Editing a minibinder against a willow MATH domain protein

The target is a MATH domain-containing protein from willow (Salix), and the sequence used here may be just one domain of it. Its binding site is a run of exposed beta strand that a binder can pair with, flanked by hydrophobic side chains and several glutamates.

The target sequence: MLFIPSAIKNKWGFPQMLSLSIFNNASNGYLIGDSCVFGVEVFVIKNEGKGELFSMIKDPSDVTFTWEVQKFSELTKEFYYSQVYLAGRHQWKLKLFPNGNTKQKGKHLSLYLGLDDRTKFHAGWELFVEFTLRIRDQVRSHHHEKTSEFT

The starting minibinder, 82 residues long: DRRLAAELLRKLGFPGFVRLLPRGRVLVRFRFRDSPYVVEYRPLSGRFTQRAMERLADLIHANVERVAETGKNVTIYTPRPN

In silico complex, binder last:
């Protein structure tokens, strides 16, 4: 059996998703009762055929997933994973650094989207993903969002 | 290439941007009548040429008002001839 090591990136996101000073300020609505809600929207385009393809989507919101985190002050590990969820026929999860990753420690919350099963892709599959990570404003619905994309 | 993407946006006549993808595929995001849209296009030739750009502009113009009014998304697939 031939082993082929993977060098494919499987995590995308924002080391500086939101400053902890803003996040911890209860008047901003993100952390209420030591509880917060993270979210993601994923838009996935697959190109498996050989013919001409045209698609137009109004108000493109493919799948949303929310992750309610309770007892935020008790999160002592460097990072946590959400449950796995399906979007665009792929398995995704969120990765949270509640005190920030290495360079952001104590300064920012870091949040990433992970692709749980990328190694099952075959040659000839091309994937374009646009995603938005969200921290819910639980009071006024003025959520904190950041958008990025990868191929 | 970037010249064709800029020309596409000019031909469309509404604000947006174009991302060129491998094998001639194109993603267009634009706003029309205060709503966001995304368009994916893969040309039959596998290359984003002048002809492909003009075809894409025609497809967007042919469908955008109907999609705006009905809310029904459009997918048009034309198979490669055998």
């Amino acid at each position: 059996m031939l082993f082929i090591p993977s060098a494919i990136k499987n995590k995308w996101g924002f080391p500086q998703m939101l400053s902890l000073s803003i996040f911890n300020n209860a008047s901003n609505g993100y952390l209420i009762g030591d509880s917060c809600v993270f979210g993601v929207e994923v838009f996935v385009i697959k190109n498996e055929g050989k013919g001409e393809l045209f698609s137009m989507i109004k108000d493109p919101s493919d799948v949303t997933f929310t992750w309610e985190v309770q007892k935020f002050s008790e999160l002592t590990k460097e990072f946590y994973y959400s449950q796995v969820y399906l979007a665009g026929r792929h398995q995704w999860k969120l990765k949270l650094f509640p005190n920030g990753n290495t360079k952001q420690k104590g300064k920012h919350l870091s949040l990433y989207l992970g692709l749980d099963d990328r190694t099952k892709f075959h040659a000839g599959w091309e994937l374009f993903v646009e995603f938005t990570l969200r921290i819910r404003d639980q009071v006024r619905s003025h959520h904190h969002e950041k958008t990025s994309e990868f191929t | 290439d970037r010249r064709l993407a800029a020309e596409l946006l000019r031909k469309l006549g509404f604000p947006g941007f174009v991302r060129l993808l491998p094998r001639g595929r194109v993603l267009v995001r634009f706003r029309f009548r205060d709503s966001p849209y995304v368009v994916e296009y893969r040309p039959l030739s596998g290359r984003f040429t002048q002809r492909a750009m003009e075809r894409l502009a025609d497809l967007i113009h042919a469908n955008v008002e109907r999609v705006a009014e009905t809310g029904k998304n459009v997918t048009i697939y034309t198979p490669r001839p055998n």

All structures and binding effects described here are computed, and none has been measured.

At the start, the binder's third and fourth strands pair with the target backbone between Glu52 and Asp59. Its second helix covers target Phe54 and Met56, while its first two strands reach target Glu126, Phe128 and Glu130. Each trial edits the baseline, meaning the best binder so far.

What happens if p.Leu21Tyr puts a ring in the first strand, where leucine rests against target Phe128? The design scores level with the baseline, so leucine stays. Tyrosine touches target Glu149 as well as Phe128, but the extra reach brings no evident benefit.

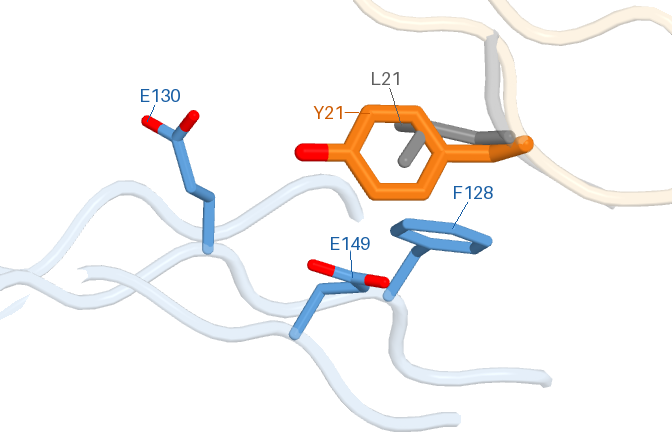
The p.Leu21Tyr edit, with the old binder laid onto the new pose, the old side chain gray, the new one orange, and target Phe128, Glu130 and Glu149 blue. Each close-up shows one of several predicted models, with close polar atoms joined by dashes; the text goes by what most predictions agree on, which may be fewer bonds.

Binder Glu40, in the third strand, lies against target Ile45 and pairs with the backbone of Ser55. How does p.Glu40Tyr fare? It scores above the baseline and is carried forward. Tyrosine keeps those contacts, reaches target Leu53 and Phe128, and hydrogen bonds to Asn47. An aromatic ring probably suits this largely hydrophobic patch better than a carboxylate does.

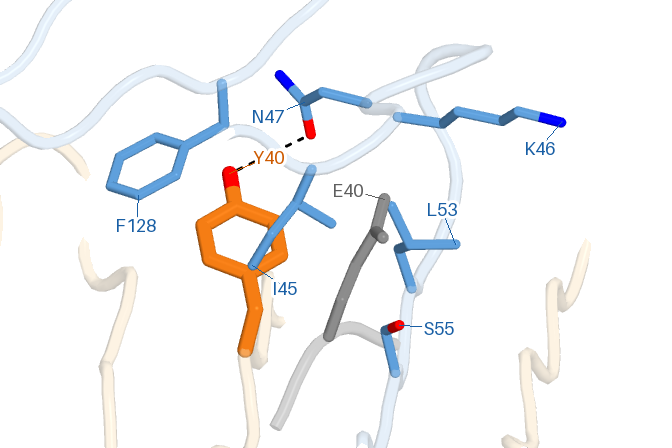
The p.Glu40Tyr edit among target Ile45, Asn47, Leu53 and Phe128.

What of p.Val38Phe in the same strand, where valine meets target Phe43, Ile57 and Pro60? The result is a tie, and valine remains. The ring keeps the backbone pairing with target Ile57 but trades Phe43 for Ile45, perhaps an even exchange.

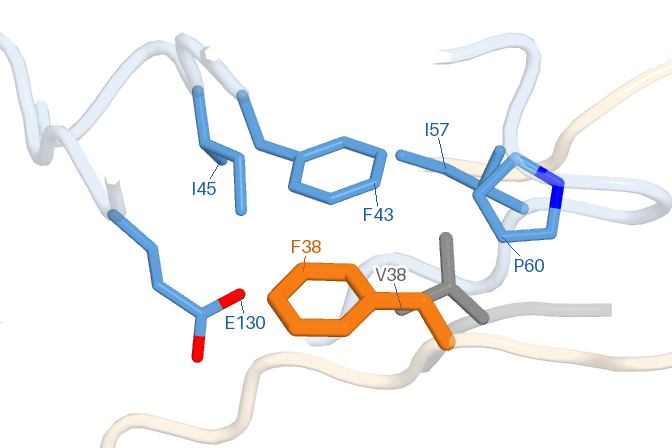
The p.Val38Phe edit beside target Phe43, Ile45, Ile57 and Pro60.

Binder Phe30, in the second strand, only grazes target Met56. Does p.Phe30Leu matter? It is expected neither to help nor to hurt, and is dropped. Leucine has no lasting contact with the target, which suggests that the ring's light touch contributes little.

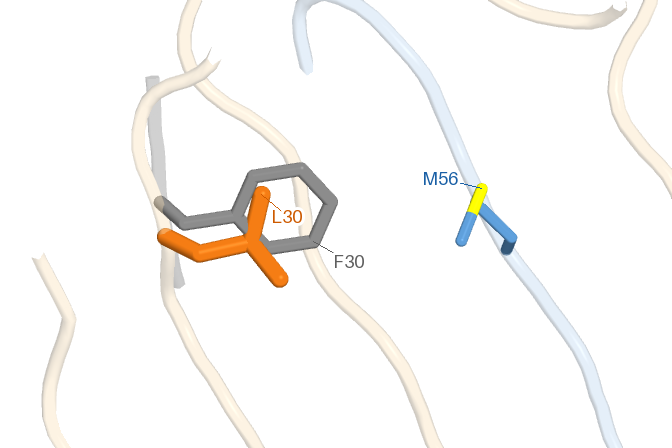
The p.Phe30Leu edit near target Met56.

In the fourth strand, binder Tyr77 lies along target Gly49, Gly51 and Leu53, hydrogen bonding to the Gly51 backbone. What does p.Tyr77Met do? It scores about the same, leaving the baseline in place. Methionine retains only the contact with target Leu53, so the tyrosine's hydrogen bond seems dispensable.

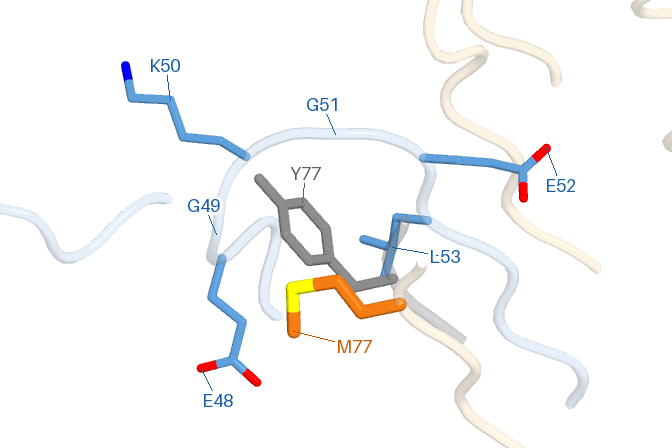
The p.Tyr77Met edit with target Gly49, Gly51 and Leu53.

What if p.Leu27Tyr, p.Arg29Lys and p.Thr78Glu come together? In the binder's second strand, Leu27 skims target Phe43, Ile45, Phe128 and Glu130, and Arg29 forms salt bridges with target Asp62 and Glu130. Fourth-strand Thr78 hydrogen bonds to target Glu52. The combination ties and is set aside. The new tyrosine meets target Phe128 and bonds to Glu130, the lysine bridges only to Glu130, and the glutamate keeps just the backbone pairing. Gains and losses may cancel.

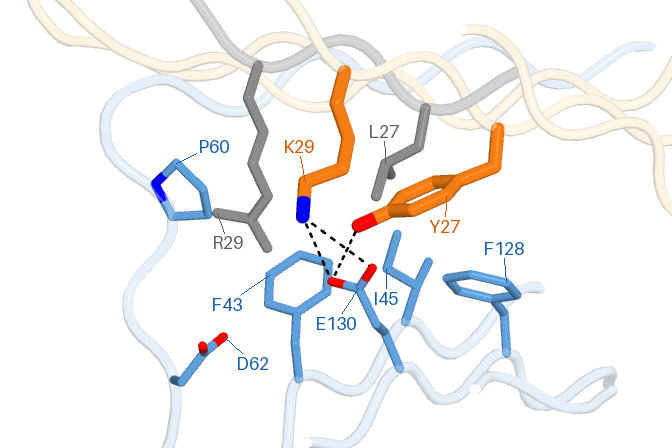
The p.Leu27Tyr and p.Arg29Lys edits near target Asp62, Phe128 and Glu130.

How about p.Arg80Phe, in a loop where arginine hydrogen bonds to the backbone of target Lys50? Predicted binding hardly moves, and arginine stays. Phenylalanine loses the bond and merely brushes target Gly51, so this peripheral contact probably carries little weight.

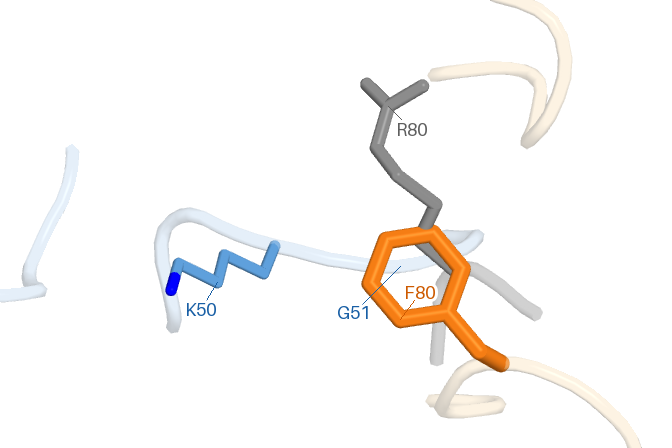
The p.Arg80Phe edit beside target Lys50 and Gly51.

Binder Arg55, on the second helix, forms a salt bridge with target Glu52. What follows when p.Arg55Gln removes the charge? The design scores level and is not kept. Glutamine scarcely reaches Glu52, but binder Arg23 and Arg25 gain bridges to target Glu126, possibly compensating.

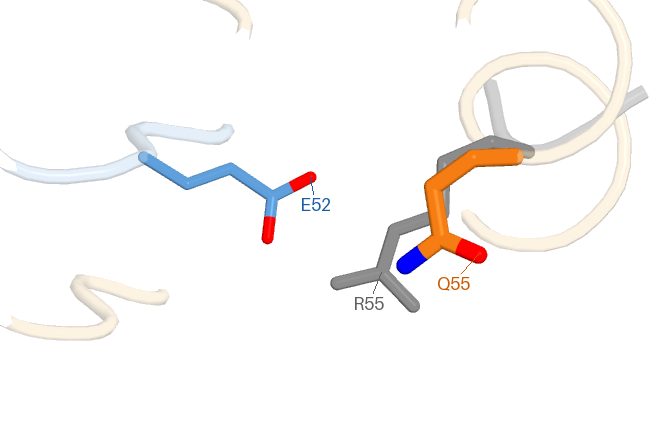
The p.Arg55Gln edit opposite target Glu52.

What does p.Tyr77Asp do, putting a short acid in place of the ring along target Gly49, Gly51 and Leu53? It makes no appreciable difference, and the baseline stands. Aspartate, like methionine, still touches target Leu53, suggesting that this position accepts quite different chemistries.

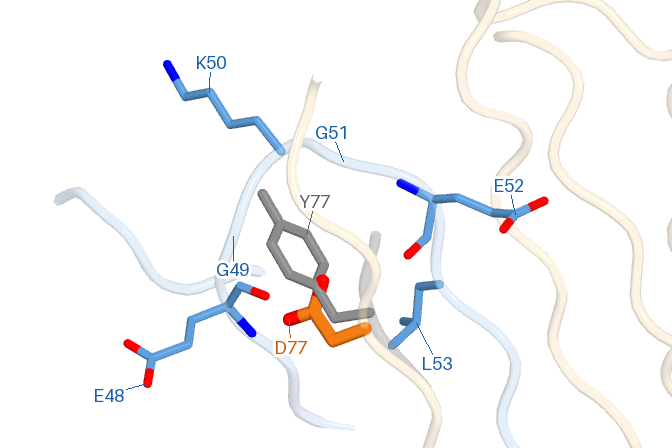
The p.Tyr77Asp edit with target Gly49, Gly51 and Leu53.

Binder Tyr41, in the third strand, leans on target Glu52 and Phe54 and hydrogen bonds to the glutamate. Which way does p.Tyr41Arg go? It is expected to help, and joins the baseline. Arginine itself only grazes target Leu53, although binder Leu27 now meets target Phe128 and binder Arg42 bridges to target Glu126. Positive charge may suit the acidic surroundings, but the contacts do not clearly explain the gain.

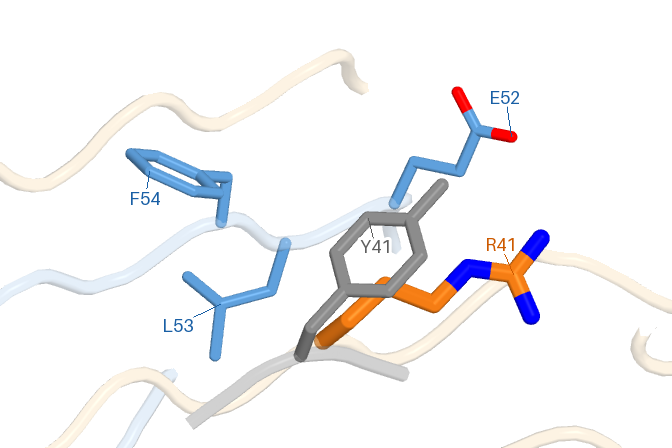
The p.Tyr41Arg edit beside target Glu52, Leu53 and Phe54.

What comes of combining p.Arg25Lys, p.Leu27Lys and p.Tyr37Leu? In the binder's sheet, Arg25 bonds to target Glu126 and Thr151, Leu27 touches target Phe128, and Tyr37 covers target Met56 and Lys58. The design scores far below the baseline and is discarded. Yet the lysines bridge to target Glu126 and Glu130 respectively, and leucine keeps the tyrosine's partners. The charge of binder Lys27 against target Phe43 and Phe128 may be costly, as may thinner cover over Met56, but no edit is isolated.

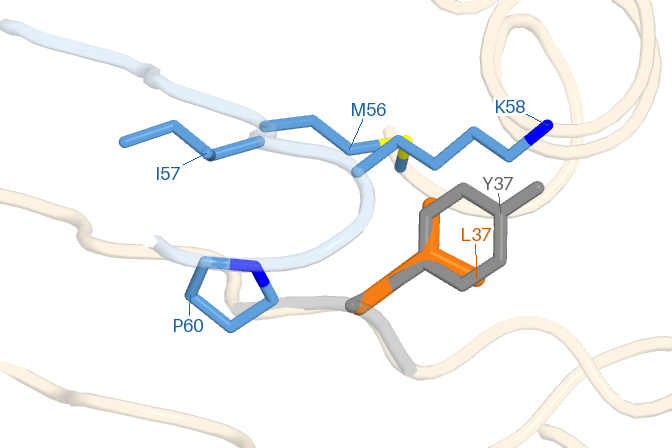
The p.Tyr37Leu edit near target Met56 and Lys58.

Binder Tyr77 now rests on target Glu48 and Leu53. Does p.Tyr77Thr change matters? It scores about even, so tyrosine remains. Threonine makes only glancing contact with target Glu52 and Leu53, further evidence that this side chain contributes little.

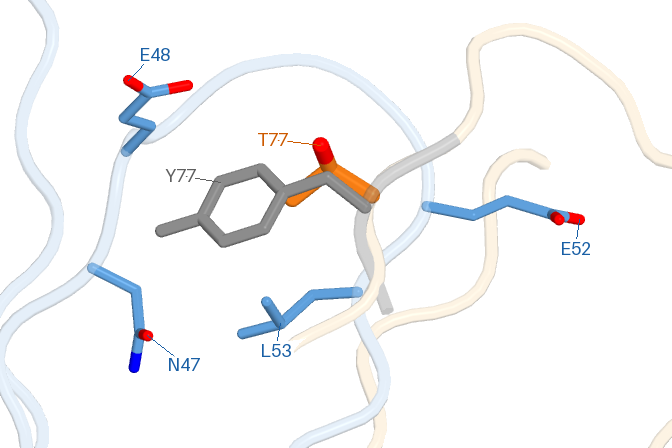
The p.Tyr77Thr edit with target Glu48, Glu52 and Leu53.

What does p.Leu21Tyr do on the present baseline, where leucine touches target Phe128 and Glu149? It scores above the baseline and is adopted. Tyrosine keeps both partners and adds a hydrogen bond to target Glu130 that is absent in the first trial. The intervening edits at binder positions 40 and 41 may seat the sheet so that the hydroxyl can reach it.

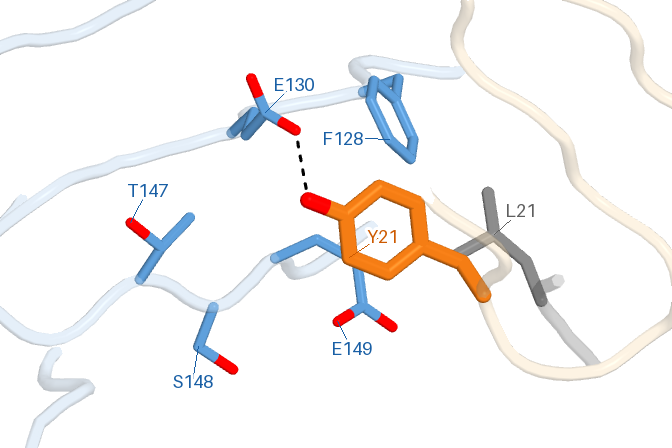
The p.Leu21Tyr edit among target Phe128, Glu130 and Glu149.

In the fourth strand, binder Val74 touches target Phe54 and pairs with the Met56 backbone. How does p.Val74Phe compare? It comes out level and is left behind. The ring makes the same contacts as valine, so its extra bulk apparently adds nothing useful.

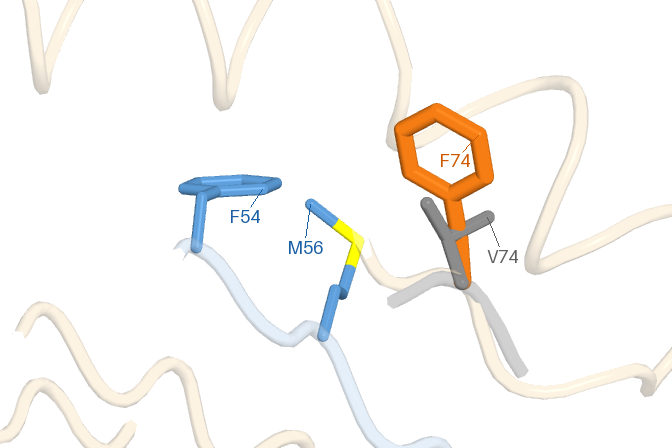
The p.Val74Phe edit beside target Phe54 and Met56.

And p.Phe17Arg, p.Val74Asn and p.Thr75Glu together? On the binder, first-strand Phe17 has no stable target contact, Val74 meets target Phe54, and Thr75 skims target Asn47 and Leu53 through Ser55. The set is expected to be neutral and is not retained. Arginine stays clear of the target, asparagine keeps only the backbone pairing, and glutamate settles against target Leu53. Small effects may offset one another.

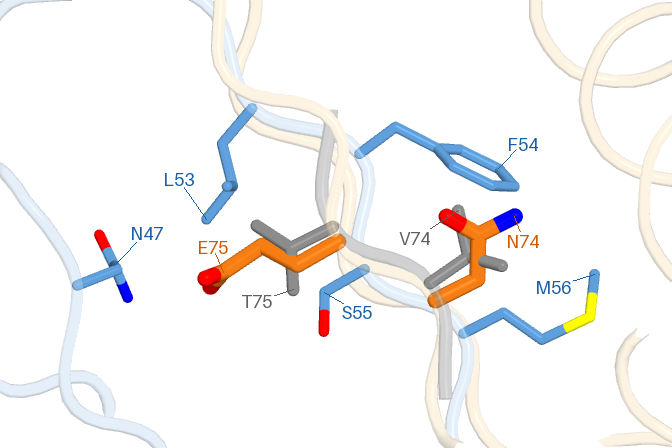
The p.Thr75Glu and p.Val74Asn edits near target Leu53, Phe54 and Met56.

What about p.Leu27Val, p.Tyr40Glu and p.Val67Gln? Binder Leu27 contacts target Phe43, Phe128 and Glu130, binder Tyr40 spans target Ile45, Leu53 and Phe128 while bonding to Glu126, and Val67 on the binder's second helix touches target Met56. These edits are expected to hurt greatly and are rejected. Valine retains only target Phe128, glutamate loses Ile45, Phe128 and Glu126 while bonding to Asn47, and glutamine brings a polar group to Met56. Lost hydrophobic cover is a likely cause, consistent with the earlier result at position 40, though the blame cannot be apportioned.

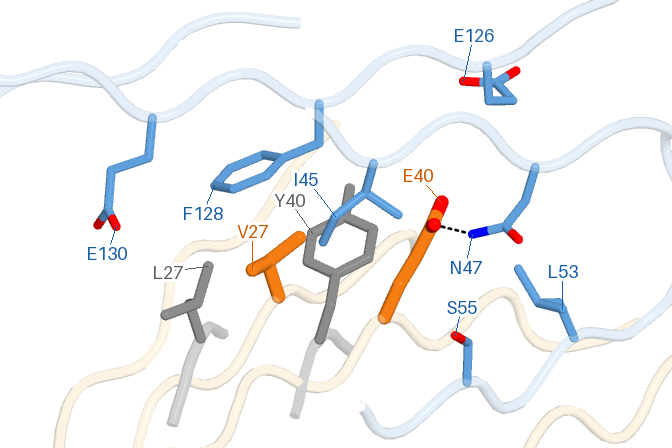
The p.Tyr40Glu and p.Leu27Val edits among target Ile45, Leu53, Phe128 and Glu130.

How do p.Pro22Lys, p.Leu59Phe and p.Thr75Glu fare as a group? On the binder, first-strand Pro22 brushes target Glu149, second-helix Leu59 rests on target Phe54, and Thr75 lightly touches the region around target Leu53. The design scores above the baseline and replaces it. Lysine makes a backbone hydrogen bond to target Glu149, phenylalanine spreads across Phe54, Ser55 and Met56, and glutamate meets Leu53. Replacing proline frees a backbone amide and the ring offers broader cover, so either could contribute, but the credit belongs to the group.

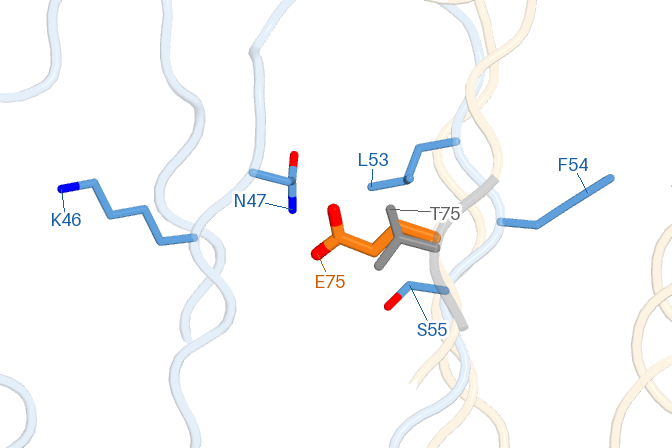
The p.Thr75Glu edit beside target Lys46, Asn47, Leu53 and Ser55.

With binder Glu75 lying against target Leu53, what does p.Glu75Phe bring? It scores below the baseline, so glutamate stays. The ring touches target Leu53, Ser55 and Ile57, but hydrogen bonds vanish between binder Lys22 and target Glu149, and between binder Tyr40 and target Glu126. Its bulk may shift the binder away from better contacts elsewhere.

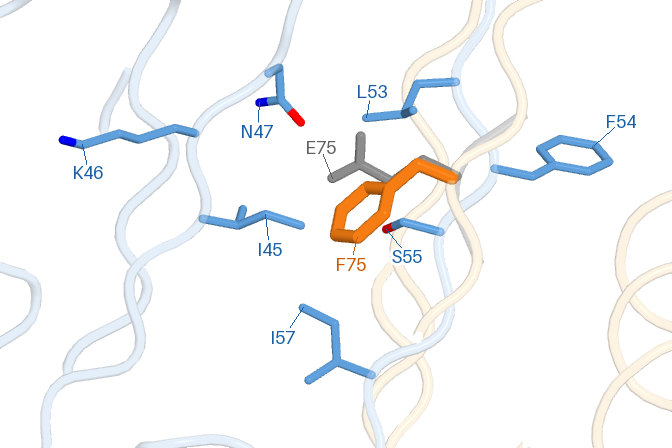
The p.Glu75Phe edit with target Leu53, Ser55 and Ile57.

The best design overall carries p.Leu21Tyr, p.Pro22Lys, p.Glu40Tyr, p.Tyr41Arg, p.Leu59Phe and p.Thr75Glu. It scores far above the start, and its interface is predicted with confidence.

Its sequence is: DRRLAAELLRKLGFPGFVRLYKRGRVLVRFRFRDSPYVVYRRPLSGRFTQRAMERLADFIHANVERVAETGKNVEIYTPRPN

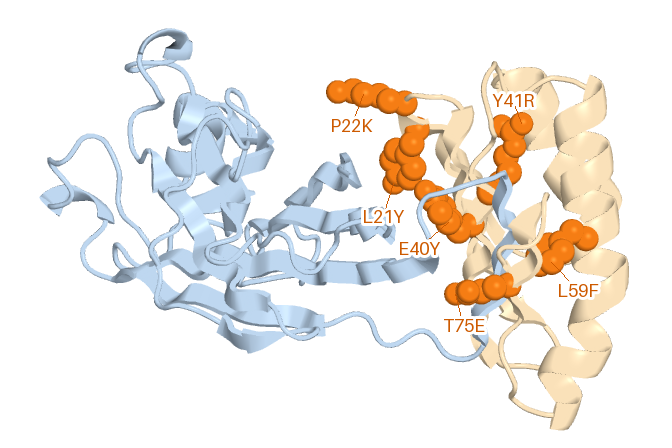
The whole final complex, with the target pale blue, the binder pale orange, and side chains that differ from the start as orange spheres.

What, then, does this target want? The predictions favor a binder built on backbone pairing, with binder positions 36, 38, 40 and 42 on one side of the target's Glu52 to Asp59 stretch and positions 74, 76 and 78 on the other. They favor tyrosine at binder position 40, over target Ile45, Leu53 and Phe128, and arginine over tyrosine at binder position 41, for reasons that remain unclear. With those in place, they favor tyrosine at binder position 21, reaching target Glu130.

The favored design also covers target Phe54 and Met56 with hydrophobic side chains at binder positions 37, 39, 56, 59, 60, 64 and 67, and meets target Glu126 and Glu130 with arginines. Binder Lys22, Phe59 and Glu75 are supported as a set, while positions 30, 38, 55, 74, 77 and 80 tolerate the replacements tried.

The predictions argue against an acid at binder position 40, a bulky ring at 75, and combinations that shrink the side chains at 27, 37 and 67 or make them polar. Added contacts alone do not ensure better predicted binding, and an edit that is neutral on one baseline can be worth trying on another.